Nanobody design against a UbiD family decarboxylase

The nanobody covered a largely helical surface of a UbiD family decarboxylase from Nitrososphaerota, where aromatic and aliphatic side chains lie among polar and charged ones. All structures and binding effects described here were predicted by computer, and none was measured.

Target, possibly one domain of the enzyme: MSQIEAQYNEFTNAITQTVSNVDVNLLVKMMYLERKLPDAPPMVELVVDYNSGTNMQNKSEAIRAKYGFPMNVGEHGLTLVGQMGVPLVEEISKDRDIHFISGKATPASY

Starting nanobody: QVQLQESGGGLVQAGGSLRLSCAASGSTDDIFLVGWYRQAPGKQRELVAVIASGLTGYADSVKGRFTISRDNAKNTVYLQMDSLRPEDTAVYYCNAFAMDDELYPYWGQGTQVTVSS

Structure prediction before any mutation:
Amino acid sequence: MSQIEAQYNEFTNAITQTVSNVDVNLLVKMMYLERKLPDAPPMVELVVDYNSGTNMQNKSEAIRAKYGFPMNVGEHGLTLVGQMGVPLVEEISKDRDIHFISGKATPASY
Amino acid sequence: QVQLQESGGGLVQAGGSLRLSCAASGSTDDIFLVGWYRQAPGKQRELVAVIASGLTGYADSVKGRFTISRDNAKNTVYLQMDSLRPEDTAVYYCNAFAMDDELYPYWGQGTQVTVSS
């Protein structure tokens, strides 16, 4: 690993200490898109994986009521699609029943 | 190209405070990861704090004492250092990564912080 790559990883690892259940590659891509296109939050497909035993009907109803995104609900998680920024993902990640959050981000205007 | 200029270093008594500034100029809309490193004599350079968008990170040795912040209007990143200790004595360097596909770090010249007991 080059010294430059090691330094970059050090930065990103330090950033994710408080959001350790979120894929760092997703966060970095979202931060990049927000900086590049500050008036248009990125289009994000957010995949939320919950801990075993979580009542997915309750979780999906709460998320739909609070955020209103289109979603697909599965046995162990849900997928949200919409324009969102890093602060919203960080807020979602605070739910103790969430095991891991992943996904992909693309520019909002196409 | 981006130029980074640190300021705010100096001599301070233990327990005191300093605020470092890192002002960016040039093509600054390429910058998204900004942080502070420090290097004491005879030691390896270490990461102190980093900021990206609304997220921050800190080395364990400075958590609760140092605060990094960013003023986008001034293209300036600050490091507020409180409860300073002699072991915080070092040259402090501002470092930033440009956006896009290039992992190219920009460095400032450094500013000396000396904490006397």

Residues are numbered sequentially along each chain, without an antibody numbering scheme. At the start, CDR3 and the framework lay against the target's Ile4, Gln7, Tyr8, Glu10 and Phe11. CDR2 reached target Ala14, Ile15, Met31, Glu34 and Val86, while CDR1 ran from target Tyr8 and Phe11 to Val28 and Arg35. Each mutant was made from the current lead and compared with it, and every change named is in the binder.

Mutant 1. Leu33→Gln altered a CDR1 residue that rested against the target's Tyr8 and Phe11. The change was expected to hurt binding and was dropped. The mutant could not be placed reliably on the target, probably because a polar amide is a poor substitute for leucine between aromatic rings.

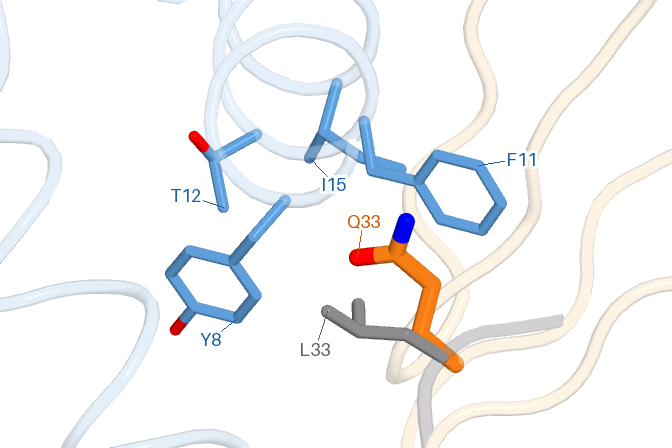
Leu33→Gln, overlaid on the earlier design's pose near target Tyr8, Phe11, Thr12 and Ile15, with the old side chain gray, the new one orange and target residues blue. These views use one predicted model apiece and draw its polar contacts as dashes; the discussion ignores those that don't recur across predictions.

Mutant 2. Val34→Met in CDR1 came with Tyr58→Asn in CDR2. The valine had grazed target Phe11, and the tyrosine target Gln17. Together they were expected to hurt, so the current lead stood. No dependable binding position emerged. The longer methionine may have disturbed the nanobody's own packing, but neither change was tested alone.

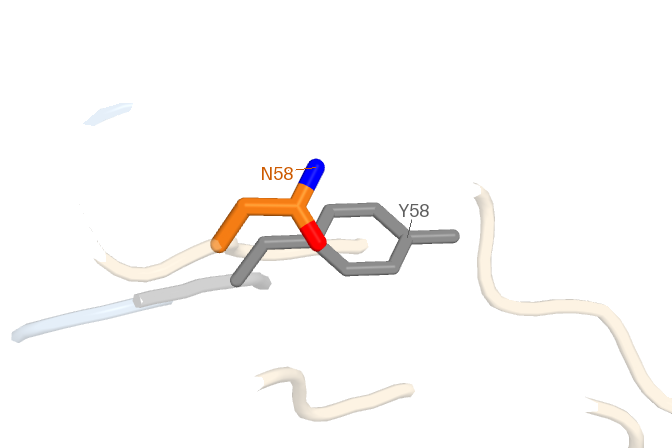
Tyr58→Asn, with no target residue near enough to be drawn.

Mutant 3. Ile51→Val and Tyr58→Phe trimmed CDR2 residues that only brushed the target's Ile15 and Gln17, respectively. Binding was expected to stay about the same, and neither change was kept. Val51 had no consistent target contact, while Phe58 still brushed target Gln17. The lost methyl and hydroxyl groups apparently contributed little.

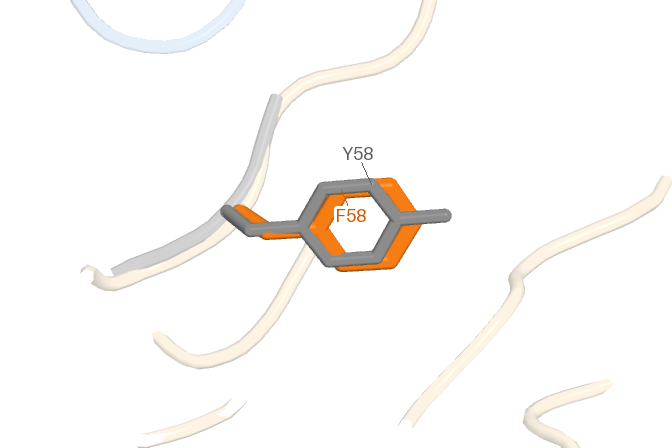
Tyr58→Phe, with no target residue within drawing range.

Mutant 4. Leu103→Ser replaced a CDR3 side chain that leaned on target Tyr8. This was expected to hurt, and leucine stayed. The model gave no trustworthy arrangement of the complex, which suggests that a small polar residue left too little nonpolar surface against the ring.

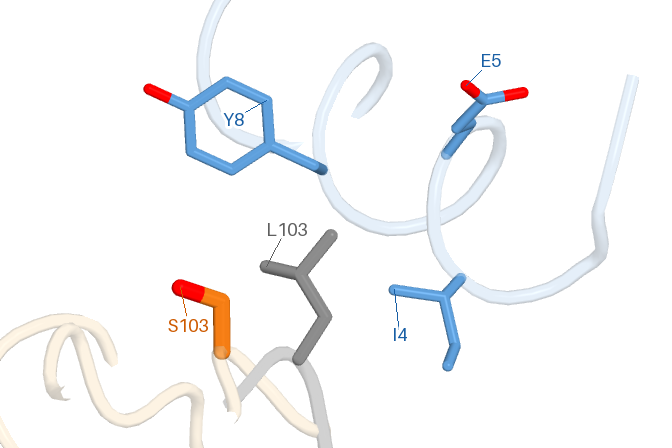
Leu103→Ser beside target Ile4, Glu5 and Tyr8.

Mutant 5. Asp100→Thr removed a negative charge from a CDR3 position with no lasting target contact. Little difference in binding was expected, and the current lead remained. Threonine found no regular partner either, so the position seemed to lie outside the working interface.

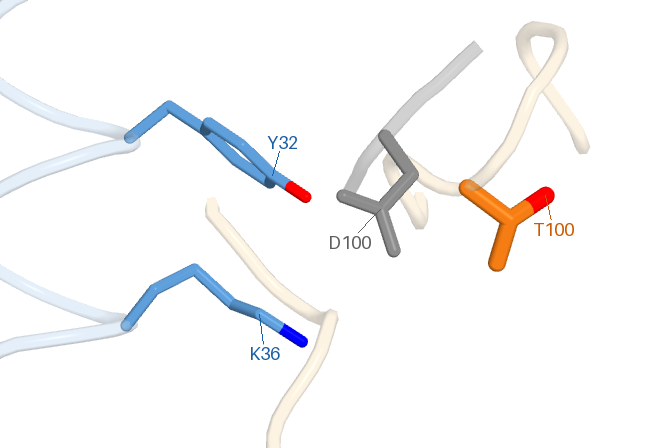
Asp100→Thr, shown with target Tyr32 and Lys36.

Mutant 6. Leu103→Pro changed the same CDR3 leucine that lay on target Tyr8. It was expected neither to help nor to hurt, and was not adopted. Proline kept the contact. Set beside the serine result, this suggested that nonpolar character mattered more here than leucine's exact shape.

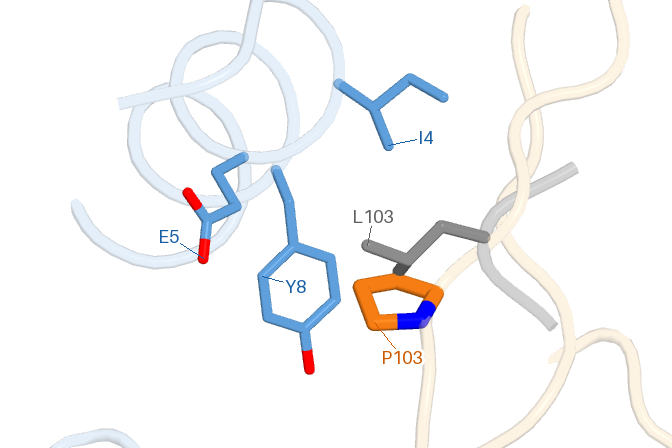
Leu103→Pro beside target Ile4, Glu5 and Tyr8.

Mutant 7. Leu55→Glu and Thr56→Val changed neighbors in CDR2. The leucine had nestled against target Ile15 and Val86, and the threonine had skimmed target Ala14 and Ile15. The pair was expected to hurt and was discarded. The binding position became uncertain. A carboxylate in a nonpolar patch near target Glu90 is a plausible cause, though the valine's part could not be separated.

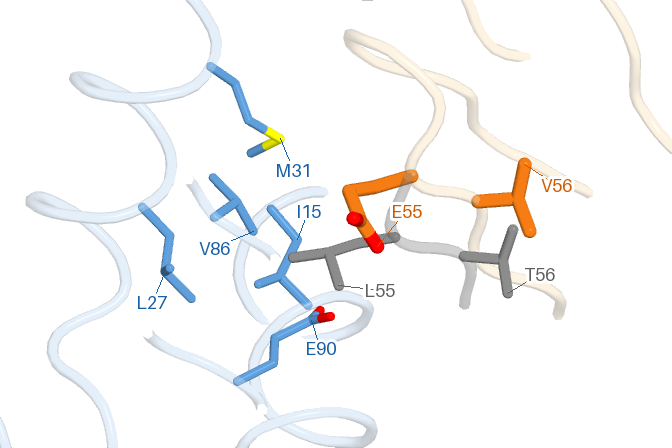
Leu55→Glu and Thr56→Val, with target Ile15, Leu27, Met31, Val86 and Glu90.

Mutant 8. Gly35→Asp in CDR1 was combined with Ser53→Asn in CDR2. The glycine had marginal contact with target Phe11, while the serine lay against target Met31 and hydrogen-bonded to target Glu34. These changes were expected to hurt, and both were left behind. The complex could not be modelled with confidence. A charge crowded near the ring, a disrupted hydrogen bond or both could have been responsible.

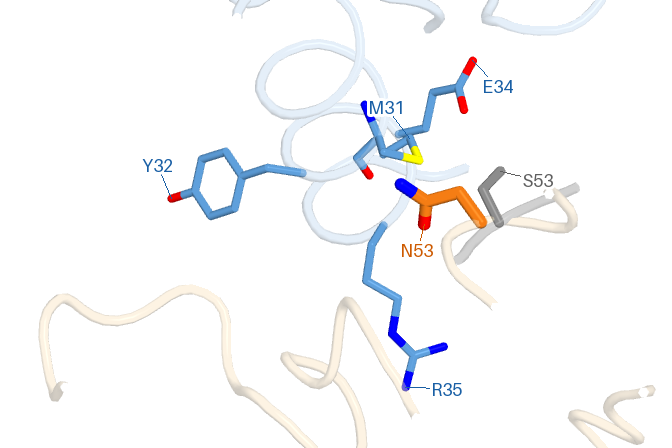
Ser53→Asn, overlaid on the earlier design's pose near target Met31, Tyr32, Glu34 and Arg35.

Mutant 9. Ala52→Ser added a hydroxyl to a CDR2 residue that sat against target Met31. The expected effect on binding was negligible, so the current lead was unchanged. Serine only grazed target Ile15 and Met31. Elsewhere, binder Phe32 gained contact with target Arg35, and binder Met99 made a backbone hydrogen bond with target Tyr32. Alanine's close contact thus appeared dispensable.

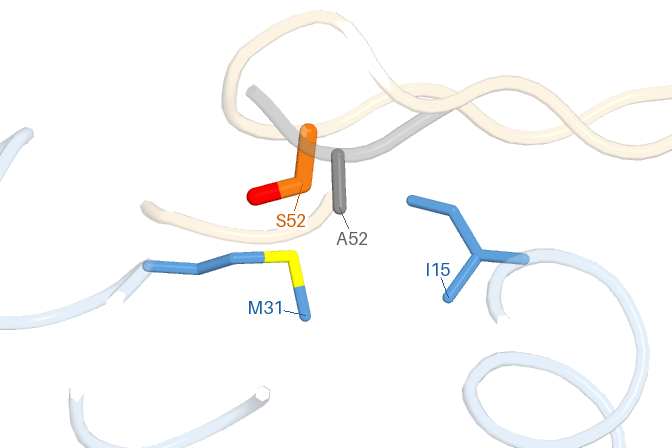
Ala52→Ser near target Ile15 and Met31.

Mutant 10. Leu55→Trp in CDR2 accompanied Met99→Asp in CDR3. The leucine had contacted target Ile15 and Val86, and the methionine target Tyr32. The combination was expected to hurt and went no further. No convincing bound position was found. Tryptophan may have been too bulky, or aspartate a poor partner for the tyrosine ring, and the two effects could not be told apart.

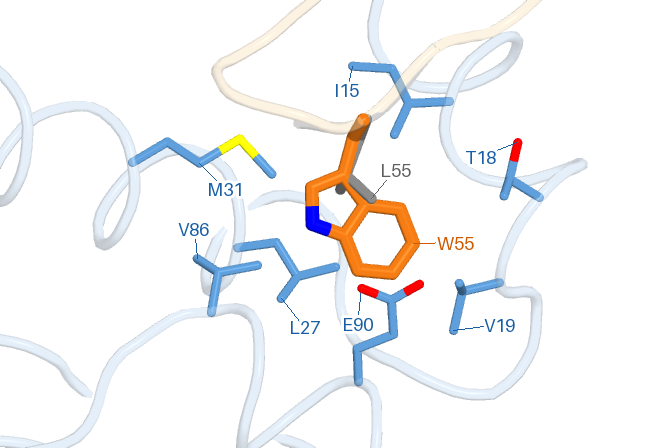
Leu55→Trp among target Ile15, Thr18, Val19, Leu27, Met31, Val86 and Glu90.

Mutant 11. Ala52→Gly removed the CDR2 methyl group that met target Met31. This change was expected to help, and the mutant became the current lead. Glycine made only light contact with target Ile15 and Met31, while binder Phe32 left target Val28 for Tyr8 and Arg35. Extra room or backbone freedom may have let the loops settle better. Serine had also loosened the local contact without a predicted gain, so loosening alone was probably not the explanation.

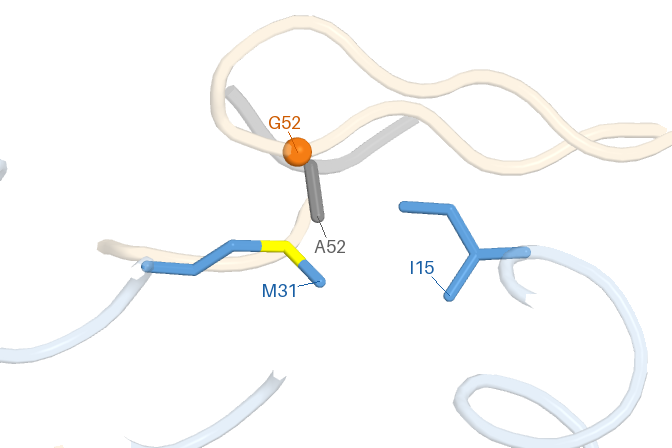
Ala52→Gly near target Ile15 and Met31.

Mutant 12. Val34→Thr swapped a methyl for a hydroxyl on the CDR1 residue that grazed target Phe11. It was expected to help and was carried forward with Gly52. Threonine touched that ring just as lightly, but binder Phe32 and Leu55 gained contact with target Met31, and binder Ser53 with target Val86. The benefit was probably indirect, with a side chain of similar size adjusting how the loops sat.

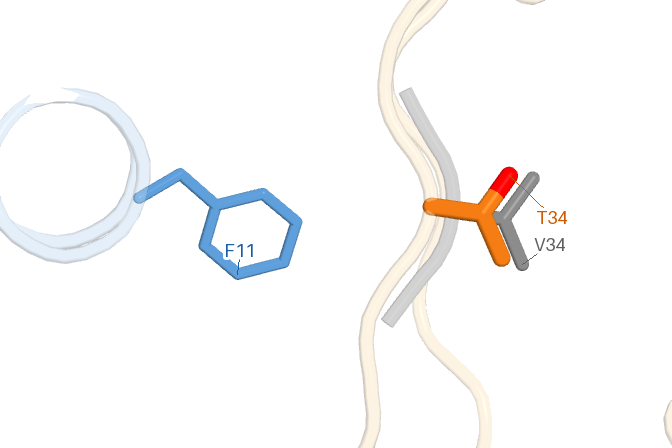
Val34→Thr near target Phe11.

Mutant 13. Asp30→Asn in CDR1 was paired with Gly57→Ala in CDR2. In the current lead, the aspartate formed a salt bridge with target Lys36, and the glycine skimmed target Ala14, Ile15 and Thr18. The pair was expected to help, and both changes joined the current lead. Asn30 held target Lys36 by a hydrogen bond, and Ala57 settled against target Ala14. Binder Val50 lost contact with target Ile15, and binder Thr56 lost a backbone hydrogen bond with target Thr18. The new methyl may have filled a small gap, but neither change could be credited alone.

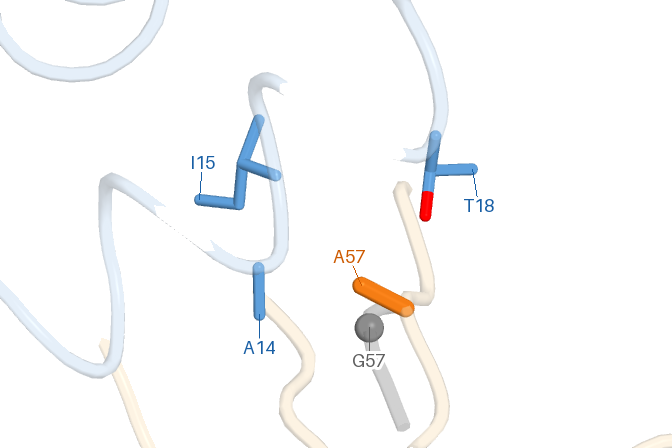
Gly57→Ala facing target Ala14, Ile15 and Thr18.

Mutant 14. Phe97→Leu replaced a CDR3 ring that lay against target Gln7, Tyr8 and Phe11. The change was expected to hurt badly and was rejected. Leucine reached the same residues, but binder Phe32 and Leu33 lost target Tyr8, and binder Asn95 lost target Phe11. New contacts, from binder Phe32 to target Val28 and binder Ala57 to target Ile15, did not compensate. The flat ring probably fitted the target's aromatics in a way leucine could not.

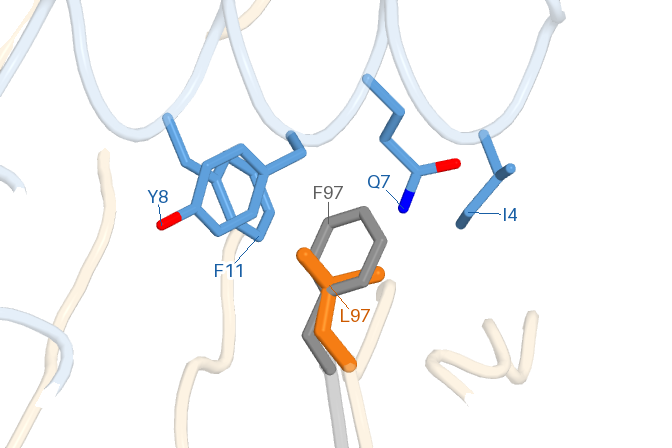
Phe97→Leu among target Ile4, Gln7, Tyr8 and Phe11.

Mutant 15. Phe97→Ile put a β-branched side chain in place of that ring against target Gln7, Tyr8 and Phe11. It too was expected to hurt severely, and phenylalanine stayed. Isoleucine contacted target Ile4, Tyr8 and Phe11, and binder Phe32 again picked up target Val28. Hydrophobicity alone seemed insufficient, pointing to the ring's size or aromatic character.

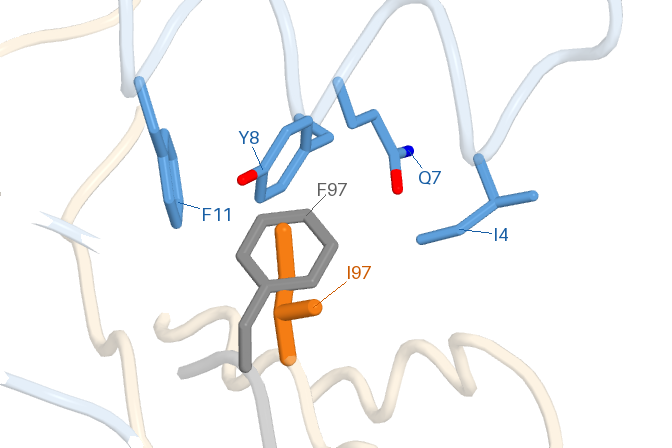
Phe97→Ile among target Ile4, Gln7, Tyr8 and Phe11.

Mutant 16. Asp29→Ser changed a CDR1 residue that brushed target Arg35, and Pro105→Gly a CDR3 residue resting on target Ile4. No appreciable change in binding was expected, and the current lead was retained. Ser29 still brushed target Arg35, while Gly105 kept only faint contact with target Ile4. Binder Phe97 now reached that isoleucine, and binder Trp107 hydrogen-bonded to target Gln7, perhaps making up for the proline.

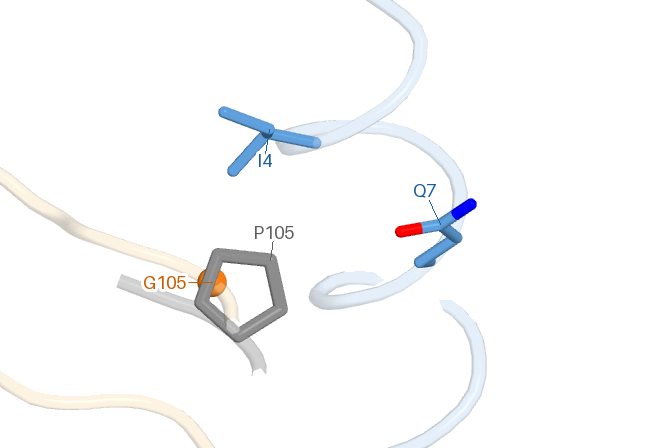
Pro105→Gly near target Ile4 and Gln7.

Mutant 17. Leu55→Ile in CDR2 was combined with Phe97→Leu in CDR3. Leu55 by then touched target Ile15, Val19, Met31, Val86 and Glu90, and Phe97 touched target Gln7, Tyr8 and Phe11. Together they were expected to hurt greatly, and neither was kept. Ile55 traded target Val19 and Glu90 for Leu27, and Leu97 lost target Gln7. Binder Leu33 lost target Tyr8, while binder Phe32 gained target Val28. Phe97→Leu had carried a large predicted penalty by itself, so it could account for the result, leaving the effect of Ile55 unclear.

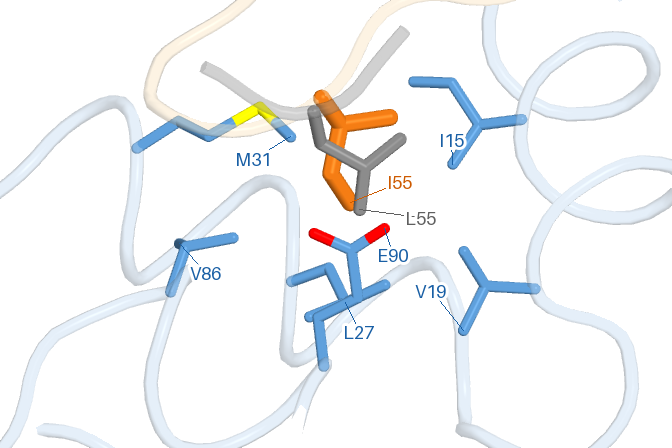
Leu55→Ile among target Ile15, Val19, Leu27, Met31, Val86 and Glu90.

The best design overall was mutant 13, carrying Asp30→Asn, Val34→Thr, Ala52→Gly and Gly57→Ala. It was predicted to bind far better than the starting nanobody, and its interface was modelled with confidence.

Final nanobody: QVQLQESGGGLVQAGGSLRLSCAASGSTDNIFLTGWYRQAPGKQRELVAVIGSGLTAYADSVKGRFTISRDNAKNTVYLQMDSLRPEDTAVYYCNAFAMDDELYPYWGQGTQVTVSS

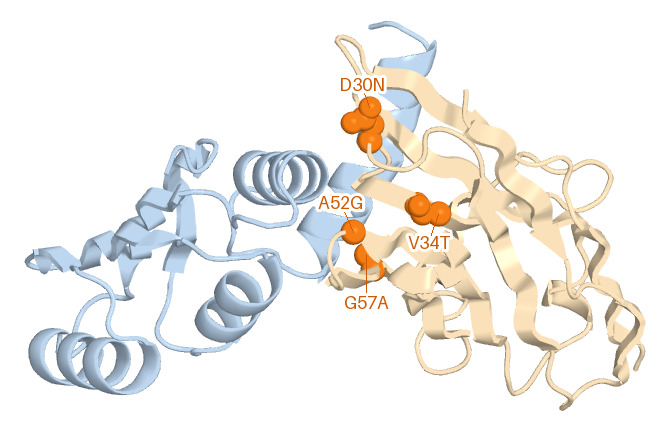
The whole final complex, with the target pale blue, the binder pale orange and side chains that differ from the start as orange spheres.

On this target, the predictions favored above all a close nonpolar cover for Tyr8 and Phe11. In the binder, that meant phenylalanine at 97, leucine at 33 and a nonpolar residue, leucine or proline, at 103, with Phe32, Tyr37, Leu47 and Val50 around them. Binder Leu55 occupied another nonpolar patch, formed by target Ile15, Val19, Met31 and Val86. Every mutant that replaced it was expected to hurt, although each carried a second change. The predictions also favored small residues in the loops, with glycine at binder position 52, threonine at 34, and alanine at 57 together with asparagine at 30.

Hydrogen bonds completed the modelled interface, joining binder Tyr37 to target Glu10, binder Ser53 to target Glu34, binder Asn30 to target Lys36, and binder Thr28 and Ile31 to target Arg35 through the backbone. Binder Arg70 remained near the like charge of target Arg35 and was never varied. The predictions argued most strongly against leucine or isoleucine at binder position 97, and also against glutamine at 33 and serine at 103. With less certainty, they disfavored acidic or oversized side chains facing the target's nonpolar patches.